The target is a SnoaL-like domain-containing protein from bacteria.

Target sequence: MTPFDDPQAELAWMFLQSLCEGGDLDEGFALLSNDFTYWSIVTRTELDKKTFRRAVERRKQVFEVNIELIRCVNEGETVVVEGHCDGVSADRTRYDSPFVCIFETRDGMIISLREYSDTQSLAEVYPVACATPGRC

Starting nanobody, numbered sequentially along its chain: QVQLVESGGGLVRTGGSLRLSCAASGSISSNYLFKWYRQAPGLQREWIATIMSSDFIVYASSVEGRFTGSRENEETVYLYLNNLEPEDTAVYYCEVHETWLNLRYWGQGTQVTVSS

Backbone model:
């Protein structure tokens, strides 16, 4: 098993894991810069760090998720993570979606995340709050 | 399989200092991350620090500036606790995290008690 070759790639993957079942949000959010921004194709809105944290906390009240790494590619301070997310909603509807997350890093911190996922599958489970890996 | 032993806890007065250590054994490598947590009676376990490399350590805001982590080698890390307050009283745990497979290993903990 070969570990990540690039520390930015490991940083991005660790952050995504912190949003999932068993993850620690305080640890994950310590990896984010103060001016961190989040964007999702599902909502097409940009959130600041504080607002994004509240959204993740709300999603965890509805259901937990797990993620699986398919591959990670990076060049310099840009990291692209391809993965697969699964979970079960409060009404026992199963959520199952591939995703791509694009991270920008700077000085060992994550400064932005843009998430692309299946909008149709997520809309049926929890249209607003379930837009991100580890969010919903 | 990885096994962890924490040590260095004890009773100390307010303003005092302690050094905690965590020794790992078994199948461990340089790409495993060491983390420190603590748990006070009746509270949820609190993340304290992640030692990402010998030169890069991330701390929880509640302890930044007072606690310092270090990595001696692939199997041993320390947590230096300075300017201790009664609120720092807790069982301190070490975790080793293999990030690729998301495997986490925990120790049994070491008690730190801070008296006034």
């Amino acid at each position: 098993m070969t570990p990540f070759d690039d520390p930015q790639a490991e940083l991005a993957w660790m952050f995504l894991q912190s949003l999932c079942e068993g993850g620690d949000l305080d640890e994950g959010f310590a990896l984010l810069s103060n001016d961190f921004t989040y964007w999702s194709i599902v909502t097409r809105t940009e959130l600041d760090k504080k607002t994004f944290r509240r959204a993740v906390e709300r999603r965890k009240q509805v259901f937990e998720v797990n993620i699986e790494l398919i591959r990670c590619v990076n060049e310099g301070e840009t990291v692209v993570v391809e993965g697969h997310c699964d979970g079960v909603s409060a009404d026992r509807t199963r959520y199952d979606s591939p995703f791509v997350c694009i991270f920008e890093t700077r000085d060992g911190m994550i400064i932005s995340l843009r998430e692309y996922s299946d909008t149709q599958s997520l809309a049926e489970v929890y249209p607003v709050a379930c837009a991100t890996p580890g969010r919903c | 399989q990885v096994q962890l032993v924490e040590s260095g806890g004890g009773l100390v007065r307010t303003g005092g200092s302690l050094r905690l250590s965590c020794a790992a054994s078994g199948s461990i490598s340089s790409n495993y991350l060491f983390k420190w947590y603590r748990q006070a009676p009746g509270l949820q376990r609190e993340w304290i620090a992640t030692i990402m490399s010998s030169d890069f350590i991330v701390y929880a805001s509640s302890v930044e500036g007072r606690f310092t982590g270090s990595r001696e080698n692939e199997e041993t890390v320390y947590l230096y606790l300075n300017n201790l307050e009664p609120e720092d009283t807790a069982v301190y745990y070490c975790e080793v995290h293999e990030t690729w497979l998301n495997l986490r290993y925990w120790g049994q903990g070491t008690q730190v008690t801070v008296s006034s």

All structures and binding effects described here are computed predictions rather than measurements.

## Trial 1: Positions 33, 58 and 99

The binder's Leu33 rests on target Met14 and its Val58 on target Ala30, while its Thr99 hydrogen-bonds to target Glu10, Trp13 and Gln17. What happens with phenylalanine in place of Leu33, methionine in place of Val58 and leucine in place of Thr99?

Result: Predicted binding is about the same, so the starting design remains the incumbent, the best so far. The new side chains add packing on target Phe4, Glu10, Trp13 and Leu31, but losing threonine's hydrogen bonds may offset this.

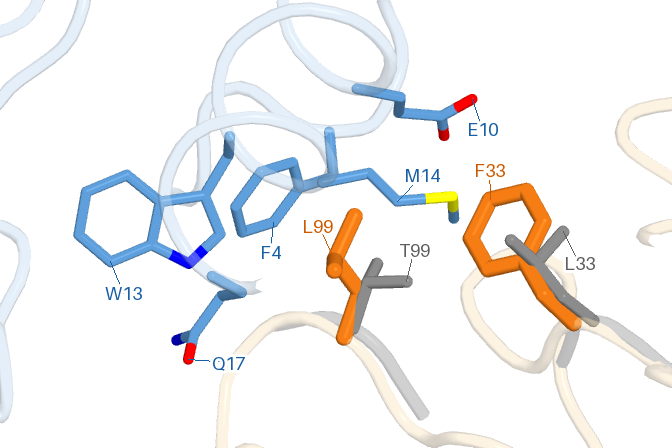
Leucine in place of Thr99 and phenylalanine in place of Leu33 near target Glu10 and Met14, with old side chains gray, new ones orange and target residues blue. Dashes in these pictures mark polar contacts in a single prediction; only those that persist from model to model count as bonds in the text.

## Trial 2: Positions 31, 58 and 101

Binder Asn31 touches target Pro3, binder Val58 touches target Ala30, and binder Leu101 has no steady partner. How does the design fare with aspartate in place of Asn31, glycine in place of Val58 and methionine in place of Leu101?

Result: It is a far poorer predicted binder and cannot be placed reliably on the target. Glycine may cost packing and rigidity, but no single substitution can be blamed.

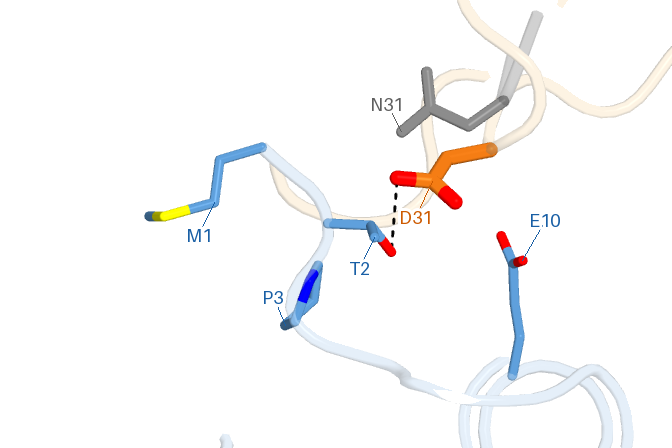
Aspartate in place of Asn31, near target Pro3 and Glu10.

## Trial 3: Positions 50, 56 and 99

The binder's Thr50 and Thr99 hydrogen-bond to target Glu27 and Glu10 respectively, and its Phe56 grazes target Gly108. What follows from aspartate in place of Thr50, tyrosine in place of Phe56 and alanine in place of Thr99?

Result: Predicted binding is much weaker, with no dependable model of the complex. Aspartate may repel target Glu27, and alanine lacks threonine's hydroxyl; either could contribute.

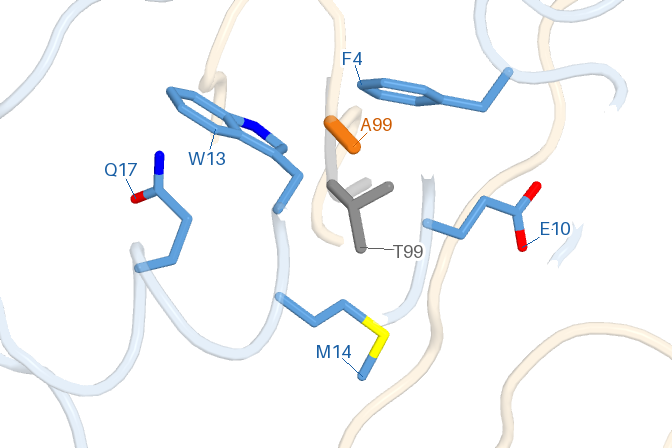
Alanine in place of Thr99, near target Glu10, Trp13 and Gln17.

## Trial 4: Position 52

In CDR2, binder Met52 lies against target Met14. What does arginine in place of Met52 do?

Result: Predicted binding is stronger, and this design becomes the incumbent. The arginine touches target Pro7 and forms a salt bridge with target Glu10. Pairing with that helix's negative charge, which methionine cannot do, probably explains the gain.

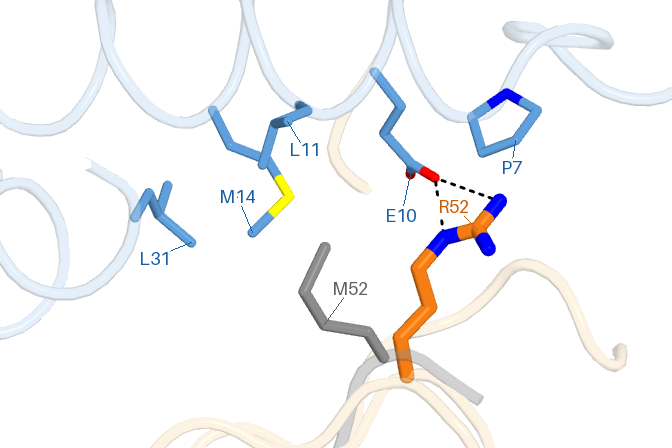
Arginine in place of Met52, near target Pro7, Glu10 and Met14.

## Trial 5: Position 99

In CDR3, the incumbent's Thr99 hydrogen-bonds to target Glu10 and has a backbone hydrogen bond to target Gln17. What about leucine in place of Thr99 on its own?

Result: This better predicted binder takes over as incumbent. Leucine keeps the backbone bond and nestles against target Trp13, Met14 and Gln17, while binder Arg104 gains a hydrogen bond to the backbone of target Gly22. Leucine's shape seems to suit this largely nonpolar patch. In trial 1, the accompanying substitutions or the absence of binder Arg52 may have hidden the benefit.

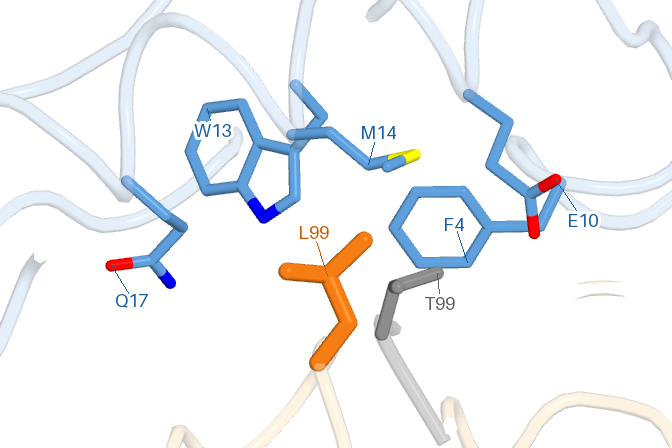
Leucine in place of Thr99, near target Trp13, Met14 and Gln17.

## Trial 6: Position 99

Binder Leu99 now sits against target Trp13, Met14 and Gln17. How does phenylalanine in place of Leu99 compare?

Result: Predicted binding is far weaker. The ring touches target Phe4, Glu10, Trp13 and Met14, and the backbone bond survives, so the contacts do not explain such a drop. A rigid, bulky ring may fit less comfortably.

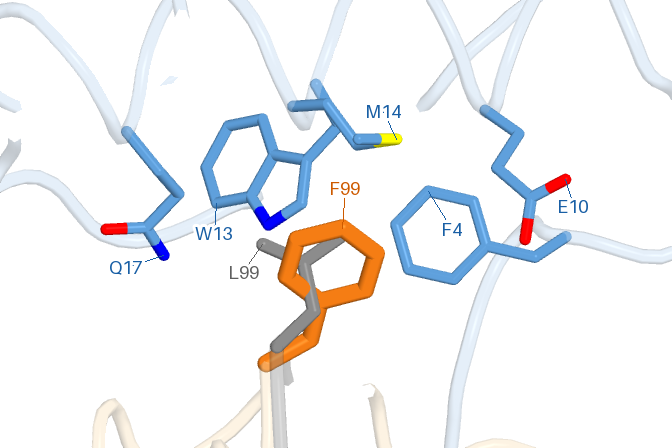
Phenylalanine in place of Leu99, near target Phe4, Trp13 and Met14.

## Trial 7: Position 100

Next along CDR3, binder Trp100 covers target Pro3, Phe4 and Leu69. What comes of phenylalanine in place of Trp100?

Result: Predicted binding hardly changes, and the incumbent stays. The smaller ring loses target Leu69 but keeps the other two contacts, which apparently suffice.

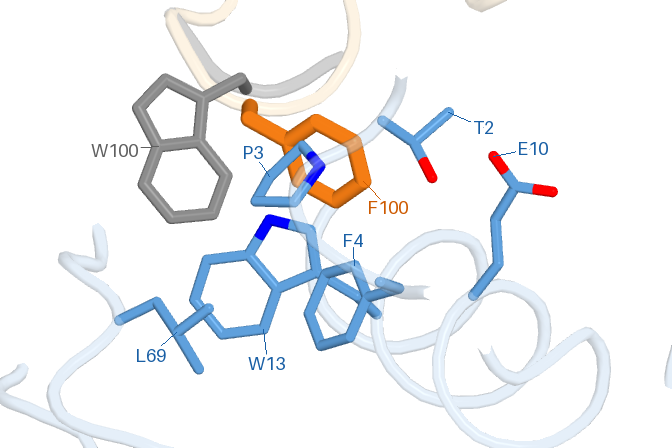
Phenylalanine in place of Trp100, near target Pro3, Phe4 and Leu69.

## Trial 8: Positions 35, 58 and 99

The binder's Lys35 forms a salt bridge with target Glu27, its Val58 meets target Ala30, and its Leu99 covers the patch around target Trp13. What happens with aspartate in place of Lys35, leucine in place of Val58 and phenylalanine in place of Leu99?

Result: The design is a much poorer predicted binder, with an uncertain bound position. The phenylalanine is already costly alone, and a negative charge facing target Glu27 may compound the loss.

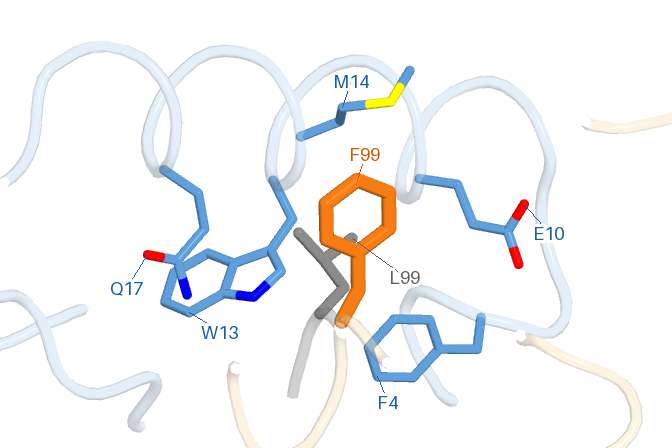
Phenylalanine in place of Leu99, near target Trp13, Met14 and Gln17.

## Trial 9: Position 50

In CDR2, binder Thr50 hydrogen-bonds to target Glu27. What is the effect of proline in place of Thr50?

Result: No trustworthy complex emerges, and predicted binding is far weaker. Proline cannot donate that hydrogen bond and may also distort the backbone.

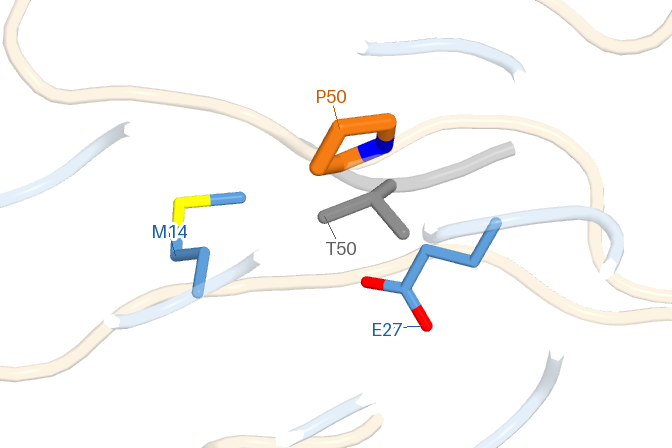
Proline in place of Thr50, near target Met14 and Glu27.

## Trial 10: Position 31

The incumbent's Asn31, in CDR1, makes no consistent target contact. What does proline in place of Asn31 bring?

Result: Predicted binding is comparable, so asparagine stays. Proline brushes target Thr2 and Glu10, while binder Arg52 and Leu99 each lose some packing. This position seems peripheral.

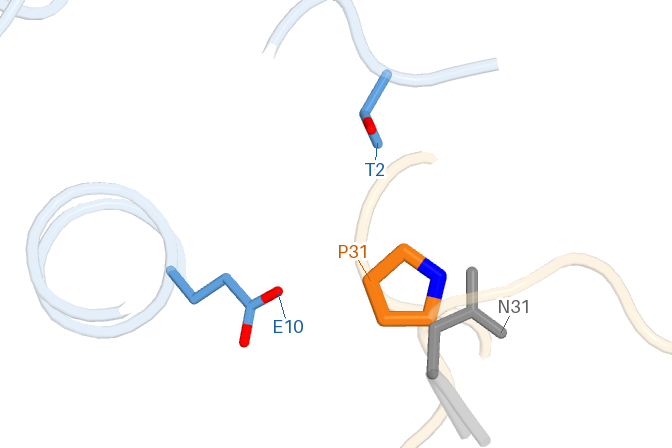
Proline in place of Asn31, near target Thr2 and Glu10.

## Trial 11: Position 97

Binder His97, in CDR3, also lacks a steady partner. How does arginine in place of His97 fare?

Result: Predicted binding stays level, and the incumbent is kept. The arginine hydrogen-bonds to target Gln17, as binder Tyr37 now does to target Asp24. Packing on target Ala30 and Glu10 is lost elsewhere, perhaps cancelling the gains.

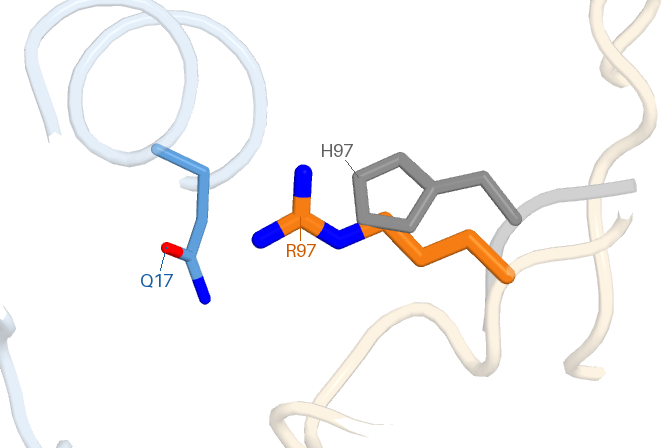
Arginine in place of His97, near target Gln17.

## Trial 12: Positions 50, 58 and 100

The binder's Thr50 bonds to target Glu27, its Val58 touches target Ala30, and its Trp100 covers target Pro3, Phe4 and Leu69. What about tyrosine in place of Thr50, serine in place of Val58 and leucine in place of Trp100?

Result: This is a far poorer predicted binder, whose contacts cannot be read reliably. Tyrosine may crowd threonine's site while the others reduce packing, but their effects are not separated.

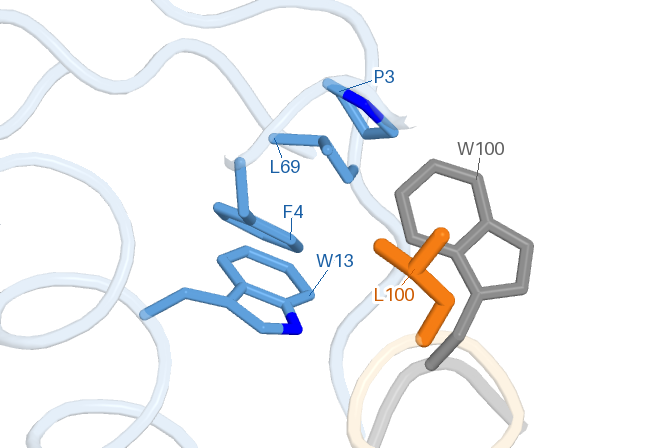
Leucine in place of Trp100, near target Pro3, Phe4 and Leu69.

## Trial 13: Position 104

From CDR3, binder Arg104 hydrogen-bonds to the backbone of Gly22 in a target loop. What changes with lysine in place of Arg104?

Result: Predicted binding is essentially unchanged, and arginine stays. Lysine makes the same bond, suggesting that either long, positive donor serves.

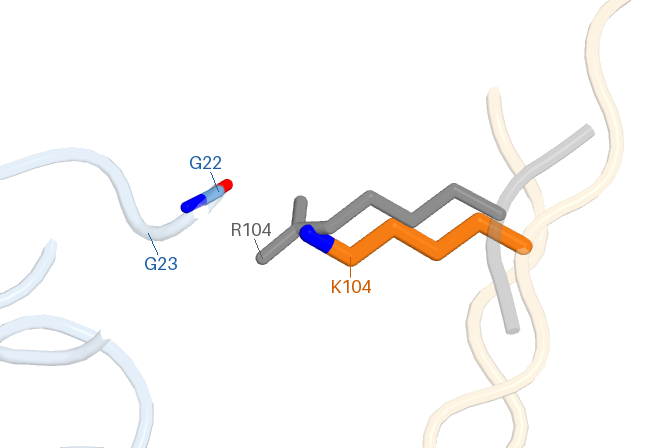
Lysine in place of Arg104, near target Gly22 and Gly23.

## Trial 14: Position 35

Binder Lys35, in CDR1, lies against target Glu27 and pairs with its charge. What does tyrosine in place of Lys35 do?

Result: Predicted binding is much weaker, and the binder finds no convincing placement. Losing the salt bridge is the likely cause, consistent with trial 8, which also removes this positive charge.

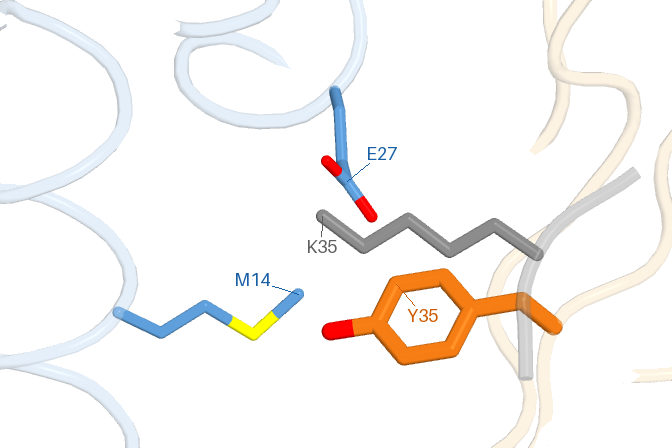
Tyrosine in place of Lys35, near target Met14 and Glu27.

## Trial 15: Positions 52, 58 and 59

Binder Arg52 pairs with target Glu10, and binder Val58 rests on target Ala30, which binder Tyr59 only skims. What follows from glutamine in place of Arg52, isoleucine in place of Val58 and leucine in place of Tyr59?

Result: The design is a poorer predicted binder. Glutamine scarcely reaches target Glu10, isoleucine shifts to target Leu31, and leucine has no lasting contact. The missing salt bridge is a plausible cause, though it is not isolated here.

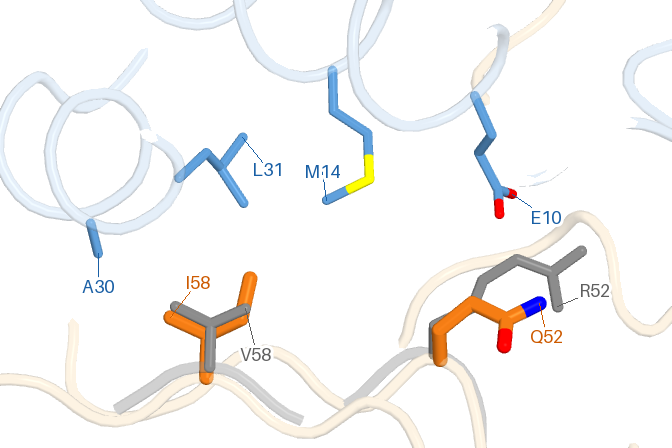
Isoleucine in place of Val58 and glutamine in place of Arg52, near target Glu10, Ala30 and Leu31.

## Trial 16: Positions 53, 56 and 100

The binder's Ser53 has no steady contact, its Phe56 now touches target Met14, and its Trp100 covers target Pro3, Phe4 and Leu69. What happens with threonine in place of Ser53, alanine in place of Phe56 and phenylalanine in place of Trp100?

Result: Predicted binding is stronger, and all three substitutions join the incumbent. Threonine hydrogen-bonds to target Glu10, alanine has no steady partner, and phenylalanine touches target Pro3 and Leu69. Binder Arg52 gains a hydrogen bond to the backbone of target Pro7 and packing on target Leu11 and Met14. Since the phenylalanine alone is neutral in trial 7, the CDR2 pair may matter more, though no single substitution can be credited.

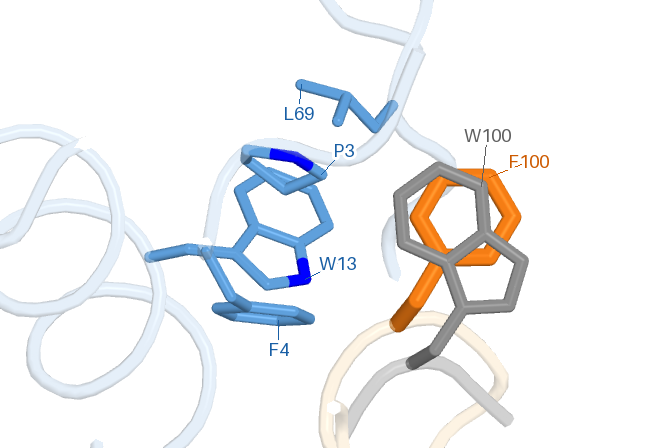
Phenylalanine in place of Trp100, near target Pro3, Phe4 and Leu69.

## What the target wants

The best design overall, a far better predicted binder than the start, carries Arg52, Thr53, Ala56, Leu99 and Phe100.

Final sequence: QVQLVESGGGLVRTGGSLRLSCAASGSISSNYLFKWYRQAPGLQREWIATIRTSDAIVYASSVEGRFTGSRENEETVYLYLNNLEPEDTAVYYCEVHELFLNLRYWGQGTQVTVSS

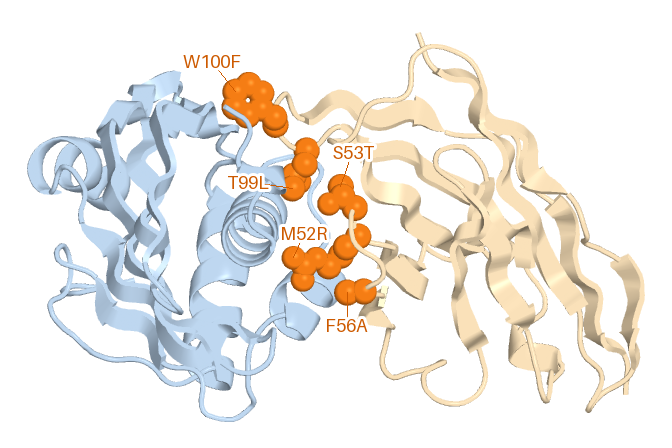
The whole final complex, with the target pale blue, the binder pale orange and side chains that differ from the start as orange spheres.

The predictions favor giving each of two target glutamates a positive charge and a small hydrogen-bond donor: binder Lys35 and Thr50 for target Glu27, and binder Arg52 and Thr53 for target Glu10. They also favor leucine at binder position 99 against target Trp13 and Met14, and accept either tryptophan or phenylalanine at 100 over target Pro3. Binder Leu33, Val58 and framework Trp47 supply further packing.

The predictions argue against removing the charge at binder positions 35 or 52, and against proline at 50 or phenylalanine at 99. The single substitutions tried at 31, 97 and 104 make little predicted difference, even when they add contacts.